The target was the protein component of ribonuclease P from Alphaproteobacteria.

Target sequence: MSLPHLKKRKEFLAANKAPYQARPSVVVQCRARNDETDDMRIGFTATKKTGNAVARNRAKRRMREAARALLPQHGRPGHDYVFIARDATKSCDWQGLLDDVKRALIRLSPKV

Starting nanobody, numbered sequentially along its chain: QVQLVESGGGLVQPGGSLRLSCAASGFTFIDYNMNWVRQPPGKGLEWVSAINGDGRYQYYADSVEGRFTIIRDNDKKMVYLQMTSLKTEDTAVYYCARVPDDLGPLGIDDIEPEGQGTQVTVSS

The two are predicted to dock like this:
Amino acid sequence: MSLPHLKKRKEFLAANKAPYQARPSVVVQCRARNDETDDMRIGFTATKKTGNAVARNRAKRRMREAARALLPQHGRPGHDYVFIARDATKSCDWQGLLDDVKRALIRLSPKV
Amino acid sequence: QVQLVESGGGLVQPGGSLRLSCAASGFTFIDYNMNWVRQPPGKGLEWVSAINGDGRYQYYADSVEGRFTIIRDNDKKMVYLQMTSLKTEDTAVYYCARVPDDLGPLGIDDIEPEGQGTQVTVSS
Repeated sequence: MSLPHLKKRKEFLAANKAPYQARPSVVVQCRARNDETDDMRIGFTATKKTGNAVARNRAKRRMREAARALLPQHGRPGHDYVFIARDATKSCDWQGLLDDVKRALIRLSPKV
Repeated sequence: QVQLVESGGGLVQPGGSLRLSCAASGFTFIDYNMNWVRQPPGKGLEWVSAINGDGRYQYYADSVEGRFTIIRDNDKKMVYLQMTSLKTEDTAVYYCARVPDDLGPLGIDDIEPEGQGTQVTVSS
């Protein structure tokens, strides 16, 4: 499944106002687009305090792989998901990162 | 000048309750999401909870969800942390902290306290 990436700063800024879940290894934001499209789009952010460019890129890569593994089953159509690195994101256990993303996605998709 | 003054800490037994308060002054309160962070003995700062500027959304660390409630009163420029079902691992100095509301959860690990904090000790 292809997951288009967010590219514009305004798309990331809009996600900052949206609901999120803060897990030990990752923060996940979920914004309803309400634009009558069904695709899920993804974005990745790491602040400079996460580490140098190598550390930030590693954190983003790990989050991207987790998102690709989990959004097809647990994501909501028509929503933008932004993944924000925490200090642990670059180096925590891989299964732990997957579990954190999964729990975040489930909580961001409550059943009526 | 910006001031954040924490209070309400104390000694409680496991299973007990406390309500922490944070009095804010010197800035436009509603423009900031407000956070609680804590520092357990001998450890670094740990994010606990956040509430957005208009108070519509509350967020919690996994370790405190279901037990702690963050509340803000924008008229009084106060933030509260209602703590219940306290555990020994909740022992820490608790600080409130502000982040510009348009940053949301960006930098959640980079939040720095501006006040003196209030001590919470959970012990048998």

All structures and binding effects described here were predicted by computation, and none was measured in a laboratory.

The first variant combined Y57D, D110Y and E112M, and came out far behind the starting design in the prediction. Binder Tyr57 had made no lasting contact, but Asp110 had hydrogen-bonded to target Thr47 and rested against target Lys49, the salt-bridge partner of binder Glu112. The variant could not be placed reliably, so the loss of these polar contacts was only a possible cause. The starting design remained the current lead.

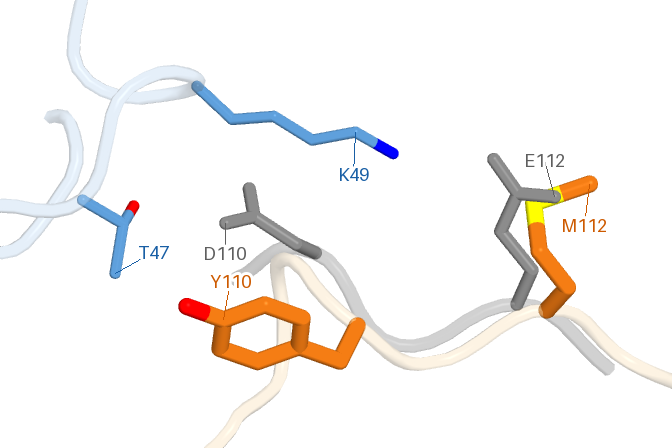
D110Y and E112M overlaid on the earlier pose near target Thr47 and Lys49, with old side chains gray, new ones orange and target residues blue. These views use one predicted model apiece and draw its polar contacts as dashes; only those that persist from model to model count as bonds in the text.

Together, G104H and I108H were predicted to destabilize the complex severely. Binder Gly104 had grazed target Asn16, while binder Ile108 had packed against target Val27 and Arg86. No dependable binding geometry emerged, perhaps because histidine crowded the first site or was too polar for the second.

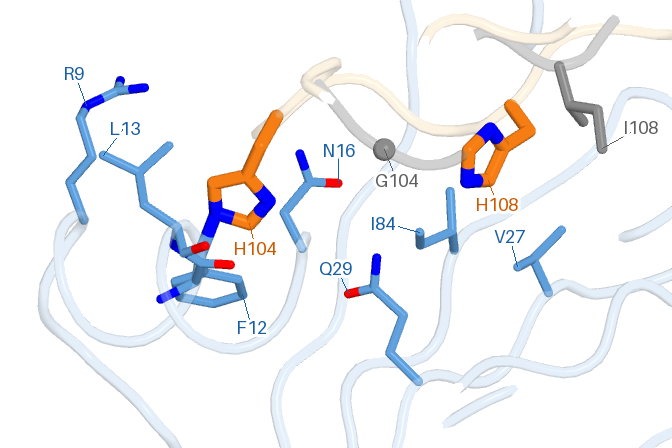
G104H and I108H, with target residues including Asn16, Val27, Gln29 and Ile84.

A variant carrying I30G, D102H and E112K was superior by the score and became the current lead. Binder position 30 had no persistent contact before or after. Asp102 had lightly touched target Asn16 and Lys17, whereas His102 brushed only Asn16, and E112K removed the salt bridge to target Lys49. These contacts did not explain the gain, but the bridge was evidently dispensable in this combination.

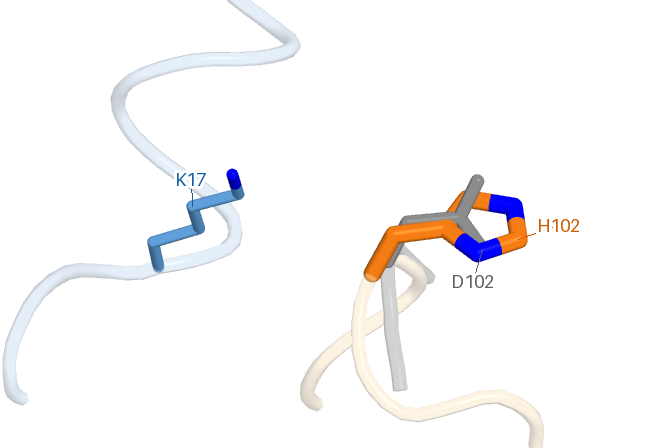
D102H beside target Lys17.

With L106V alone, the nanobody was expected to be a much weaker binder. Its Leu106 had lain against target Thr45 and Thr47, and with valine no convincing pose was found. Valine is shorter and branches nearer the backbone, which may have suited this version of the loop poorly.

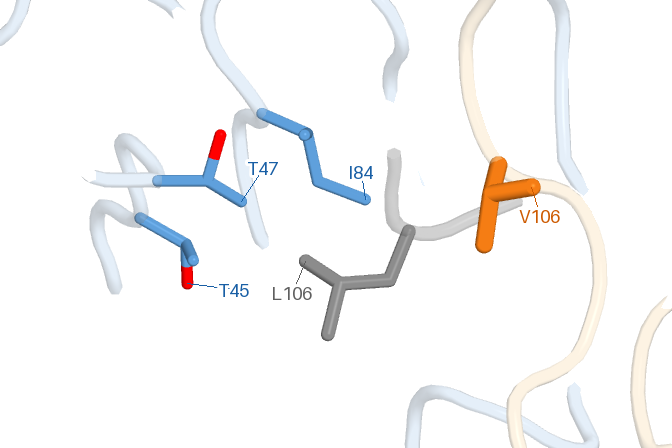
L106V overlaid on the earlier pose, with target Thr45, Thr47 and Ile84.

Pairing L106V with G107L gave a variant that came out ahead in the prediction, and both substitutions were kept. Binder Val106 only skimmed target Asn16, Thr45, Thr47 and Ile84, while Leu107 lost the glycine's faint contact with target Thr47. Comparison with the preceding variant credited the rescue to G107L. Since Leu107 had no stable partner on the target, it may have acted by restricting the shape of the loop.

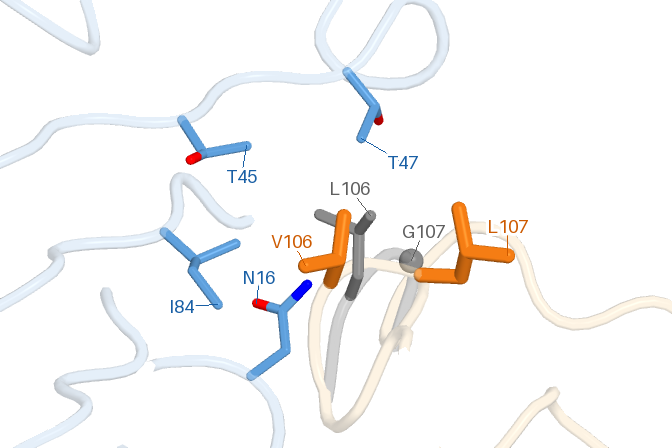
L106V and G107L with target Asn16, Thr45, Thr47 and Ile84.

The substitution D101E was predicted to stabilize the complex and joined the current lead. Binder Asp101 had made glancing contact with target Asn16 and Lys17, and glutamate, equal in charge but a methylene longer, brushed only Asn16. This change in contacts offered no clear reason for the improvement.

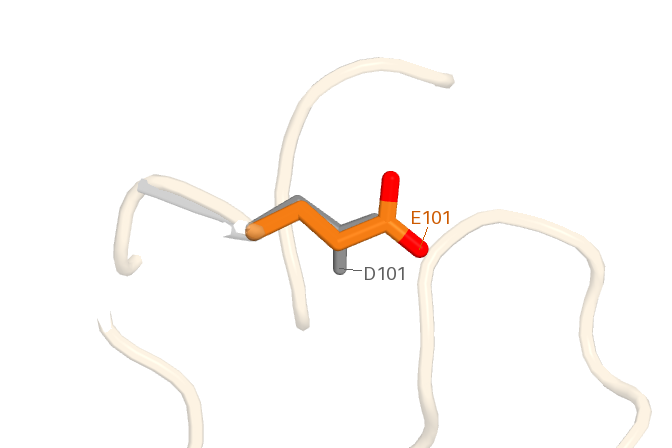
D101E, with no target residue close enough to be drawn.

The combination of P100D and V106E was far inferior by the score. Binder position 100 stayed without a regular contact, while Glu106 settled against target Ile84. Elsewhere, binder Asp109 lost its backbone hydrogen bond with target Lys49. Either a charge beside the nonpolar isoleucine or the loss of proline's rigidity could have disturbed the loop.

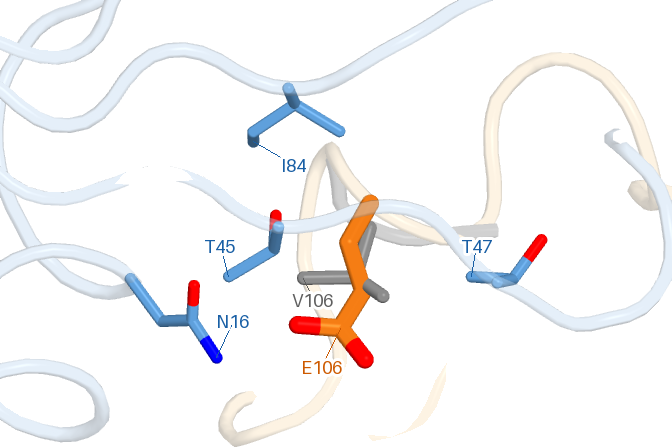
V106E among target Asn16, Thr45, Thr47 and Ile84.

Introducing H102L, G104L and V106Y put the design far behind in the prediction. In the current lead, His102 made a backbone hydrogen bond with target Asn16, which binder Gly104 and Val106 also grazed. The variant had no reliable pose. Crowding around Asn16 was plausible, although no single substitution could be blamed.

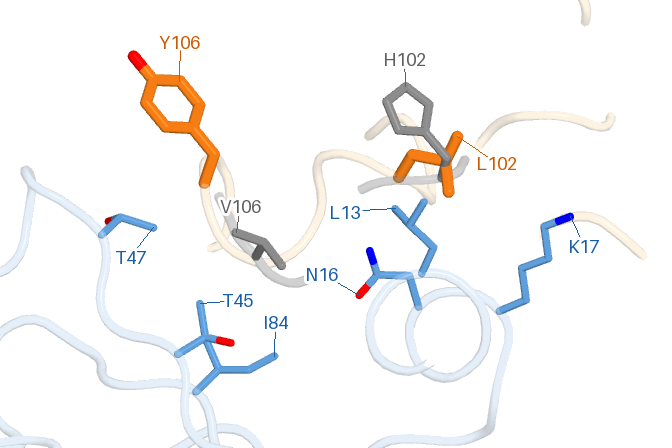
V106Y and H102L, with target residues including Asn16, Lys17, Thr47 and Ile84.

V106P was predicted to destabilize the complex greatly. The binder's valine had sat lightly against target Asn16, Thr45, Thr47 and Ile84, but the proline variant's placement was uncertain. Proline constrains the backbone and lacks an amide hydrogen, so it may have distorted the loop.

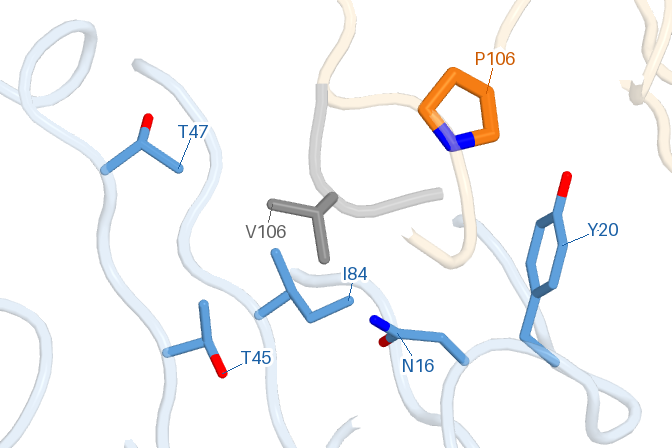
V106P overlaid on the earlier pose, with target Asn16, Tyr20, Thr45, Thr47 and Ile84.

The V106Y variant was expected to be a far weaker binder than the current lead. In place of valine's light contacts, its tyrosine packed against target Asn16 and Ile84 and hydrogen-bonded to Asn16. These closer contacts did not account for the loss, though accommodating the large ring may have strained the loop.

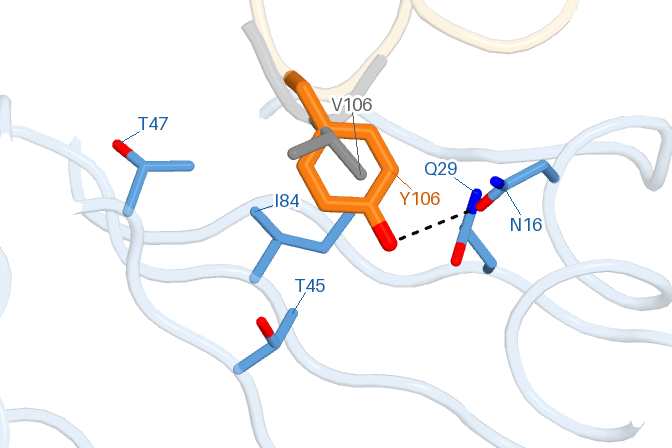
V106Y with target Asn16, Gln29, Thr45, Thr47 and Ile84.

Next came H102R, G104I and V106E, which together were markedly inferior by the score. All the replaced binder residues had contacted target Asn16, and no trustworthy pose remained. Glutamate at 106 again accompanied a large loss, but its effect was never isolated.

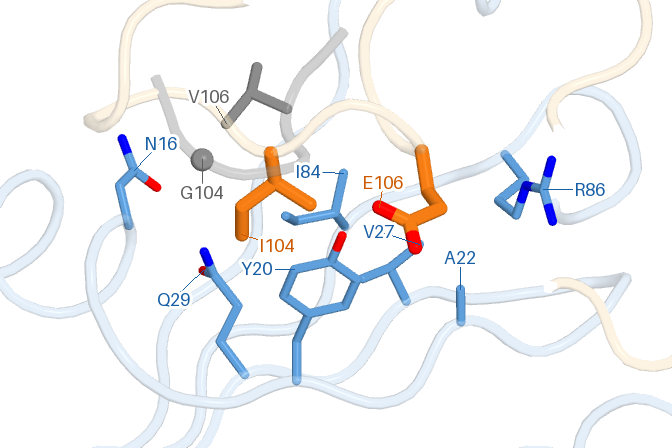
V106E and G104I overlaid on the earlier pose, with target residues including Asn16, Tyr20, Gln29 and Ile84.

Y57L with G104Q came out well behind in the prediction. By this stage binder Tyr57 leaned on target Pro19, a favorable pairing of rings, and binder Gly104 still skimmed target Asn16. Losing the aromatic ring or glycine's backbone freedom could have mattered, but the modelled complex was too uncertain to tell.

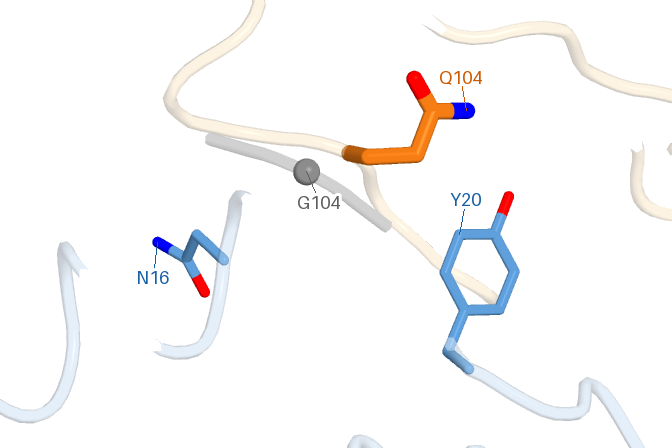
G104Q overlaid on the earlier pose, with target Asn16 and Tyr20.

For Y57F, G104I and D109N, the prediction was a strongly destabilized complex. Binder Asp109 had formed a salt bridge with target Arg86 and a hydrogen bond to the backbone of target Asp87. Neutral asparagine would ease repulsion from Asp87 but forfeit the bridge. With no secure pose, that trade could not be separated from the changes beside target Pro19 and Asn16.

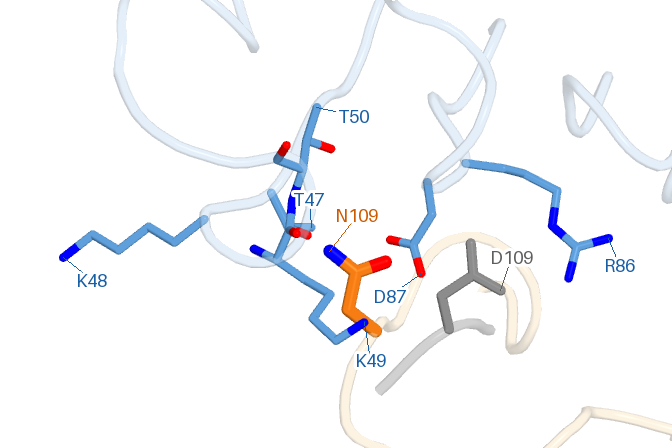
D109N overlaid on the earlier pose, with target residues including Lys49, Arg86 and Asp87.

A variant bearing H102R, V106R and I108P was expected to bind much more weakly, and its position on the target was unresolved. The arginines replaced binder residues near target Asn16, possibly adding unwelcome positive charge to an already basic surface. Proline may also have undone the packing of binder Ile108 against target Val27 and Arg86.

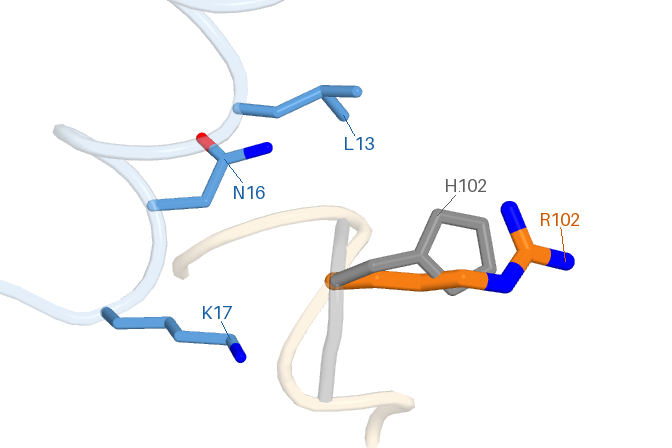
H102R with target Leu13, Asn16 and Lys17.

On its own, G104P was far inferior by the score. The binder's glycine had made only marginal contact with target Asn16, yet replacing it left no credible pose. This suggested that its small size or flexibility mattered more than the contact.

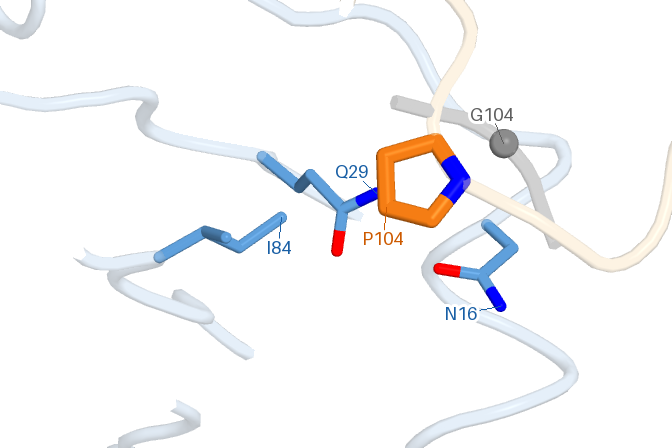
G104P with target Asn16, Gln29 and Ile84.

I108Y left the design far behind the current lead in the prediction. The binder's isoleucine had fitted against target Val27 and Arg86, whereas the tyrosine variant could not be positioned with confidence. As with histidine earlier, a flat, partly polar ring may have been a poor match for this site.

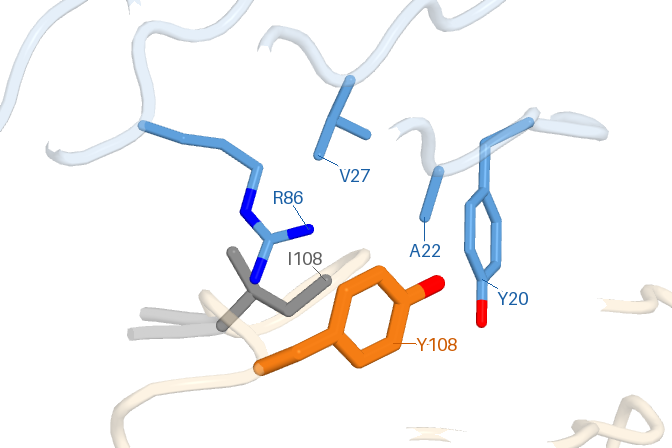
I108Y with target Tyr20, Ala22, Val27 and Arg86.

The best design overall carried I30G, D101E, D102H, L106V, G107L and E112K. It came out far ahead of the starting nanobody in the prediction, with a confidently modelled interface.

Final sequence: QVQLVESGGGLVQPGGSLRLSCAASGFTFGDYNMNWVRQPPGKGLEWVSAINGDGRYQYYADSVEGRFTIIRDNDKKMVYLQMTSLKTEDTAVYYCARVPEHLGPVLIDDIKPEGQGTQVTVSS

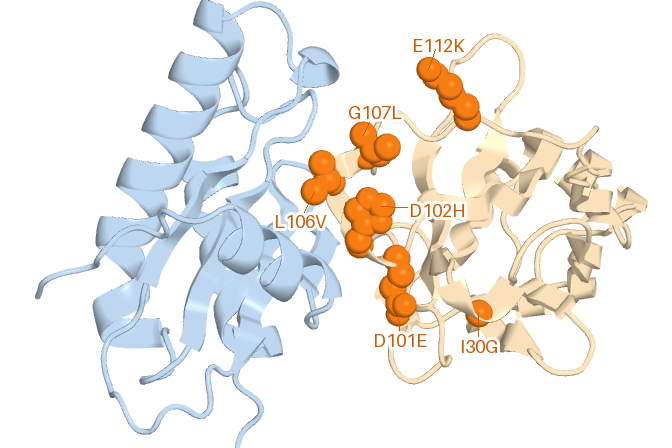
The whole final complex, with the target pale blue, the binder pale orange and side chains that differ from the start as orange spheres.

Against this target, the predictions favored a binder loop with compact nonpolar side chains: Pro105 against target Tyr20, Val27, Gln29 and Ile84, and Ile108 against target Val27 and Arg86. Polar contacts flanked them, with binder His102 hydrogen-bonded to target Asn16, acidic Asp109 paired with target Arg86, and Asp110 resting on target Lys49. Outside the loop, the binder's aromatic Trp47, Tyr57 and Tyr59 covered target Ala22, Pro19 and Tyr20, and its acidic Asp62 and Glu65 bridged to target Arg23 and Arg107, respectively. Among these binder positions, only 108 was tested alone, so the other preferences rested mainly on modelled contacts.

The predictions also favored glutamate at binder position 101, glycine at 104, and valine at 106 provided that leucine followed it. They disfavored proline at 104 or 106, tyrosine at 106 or 108, and every tested combination that enlarged Gly104 or put a charge at 106.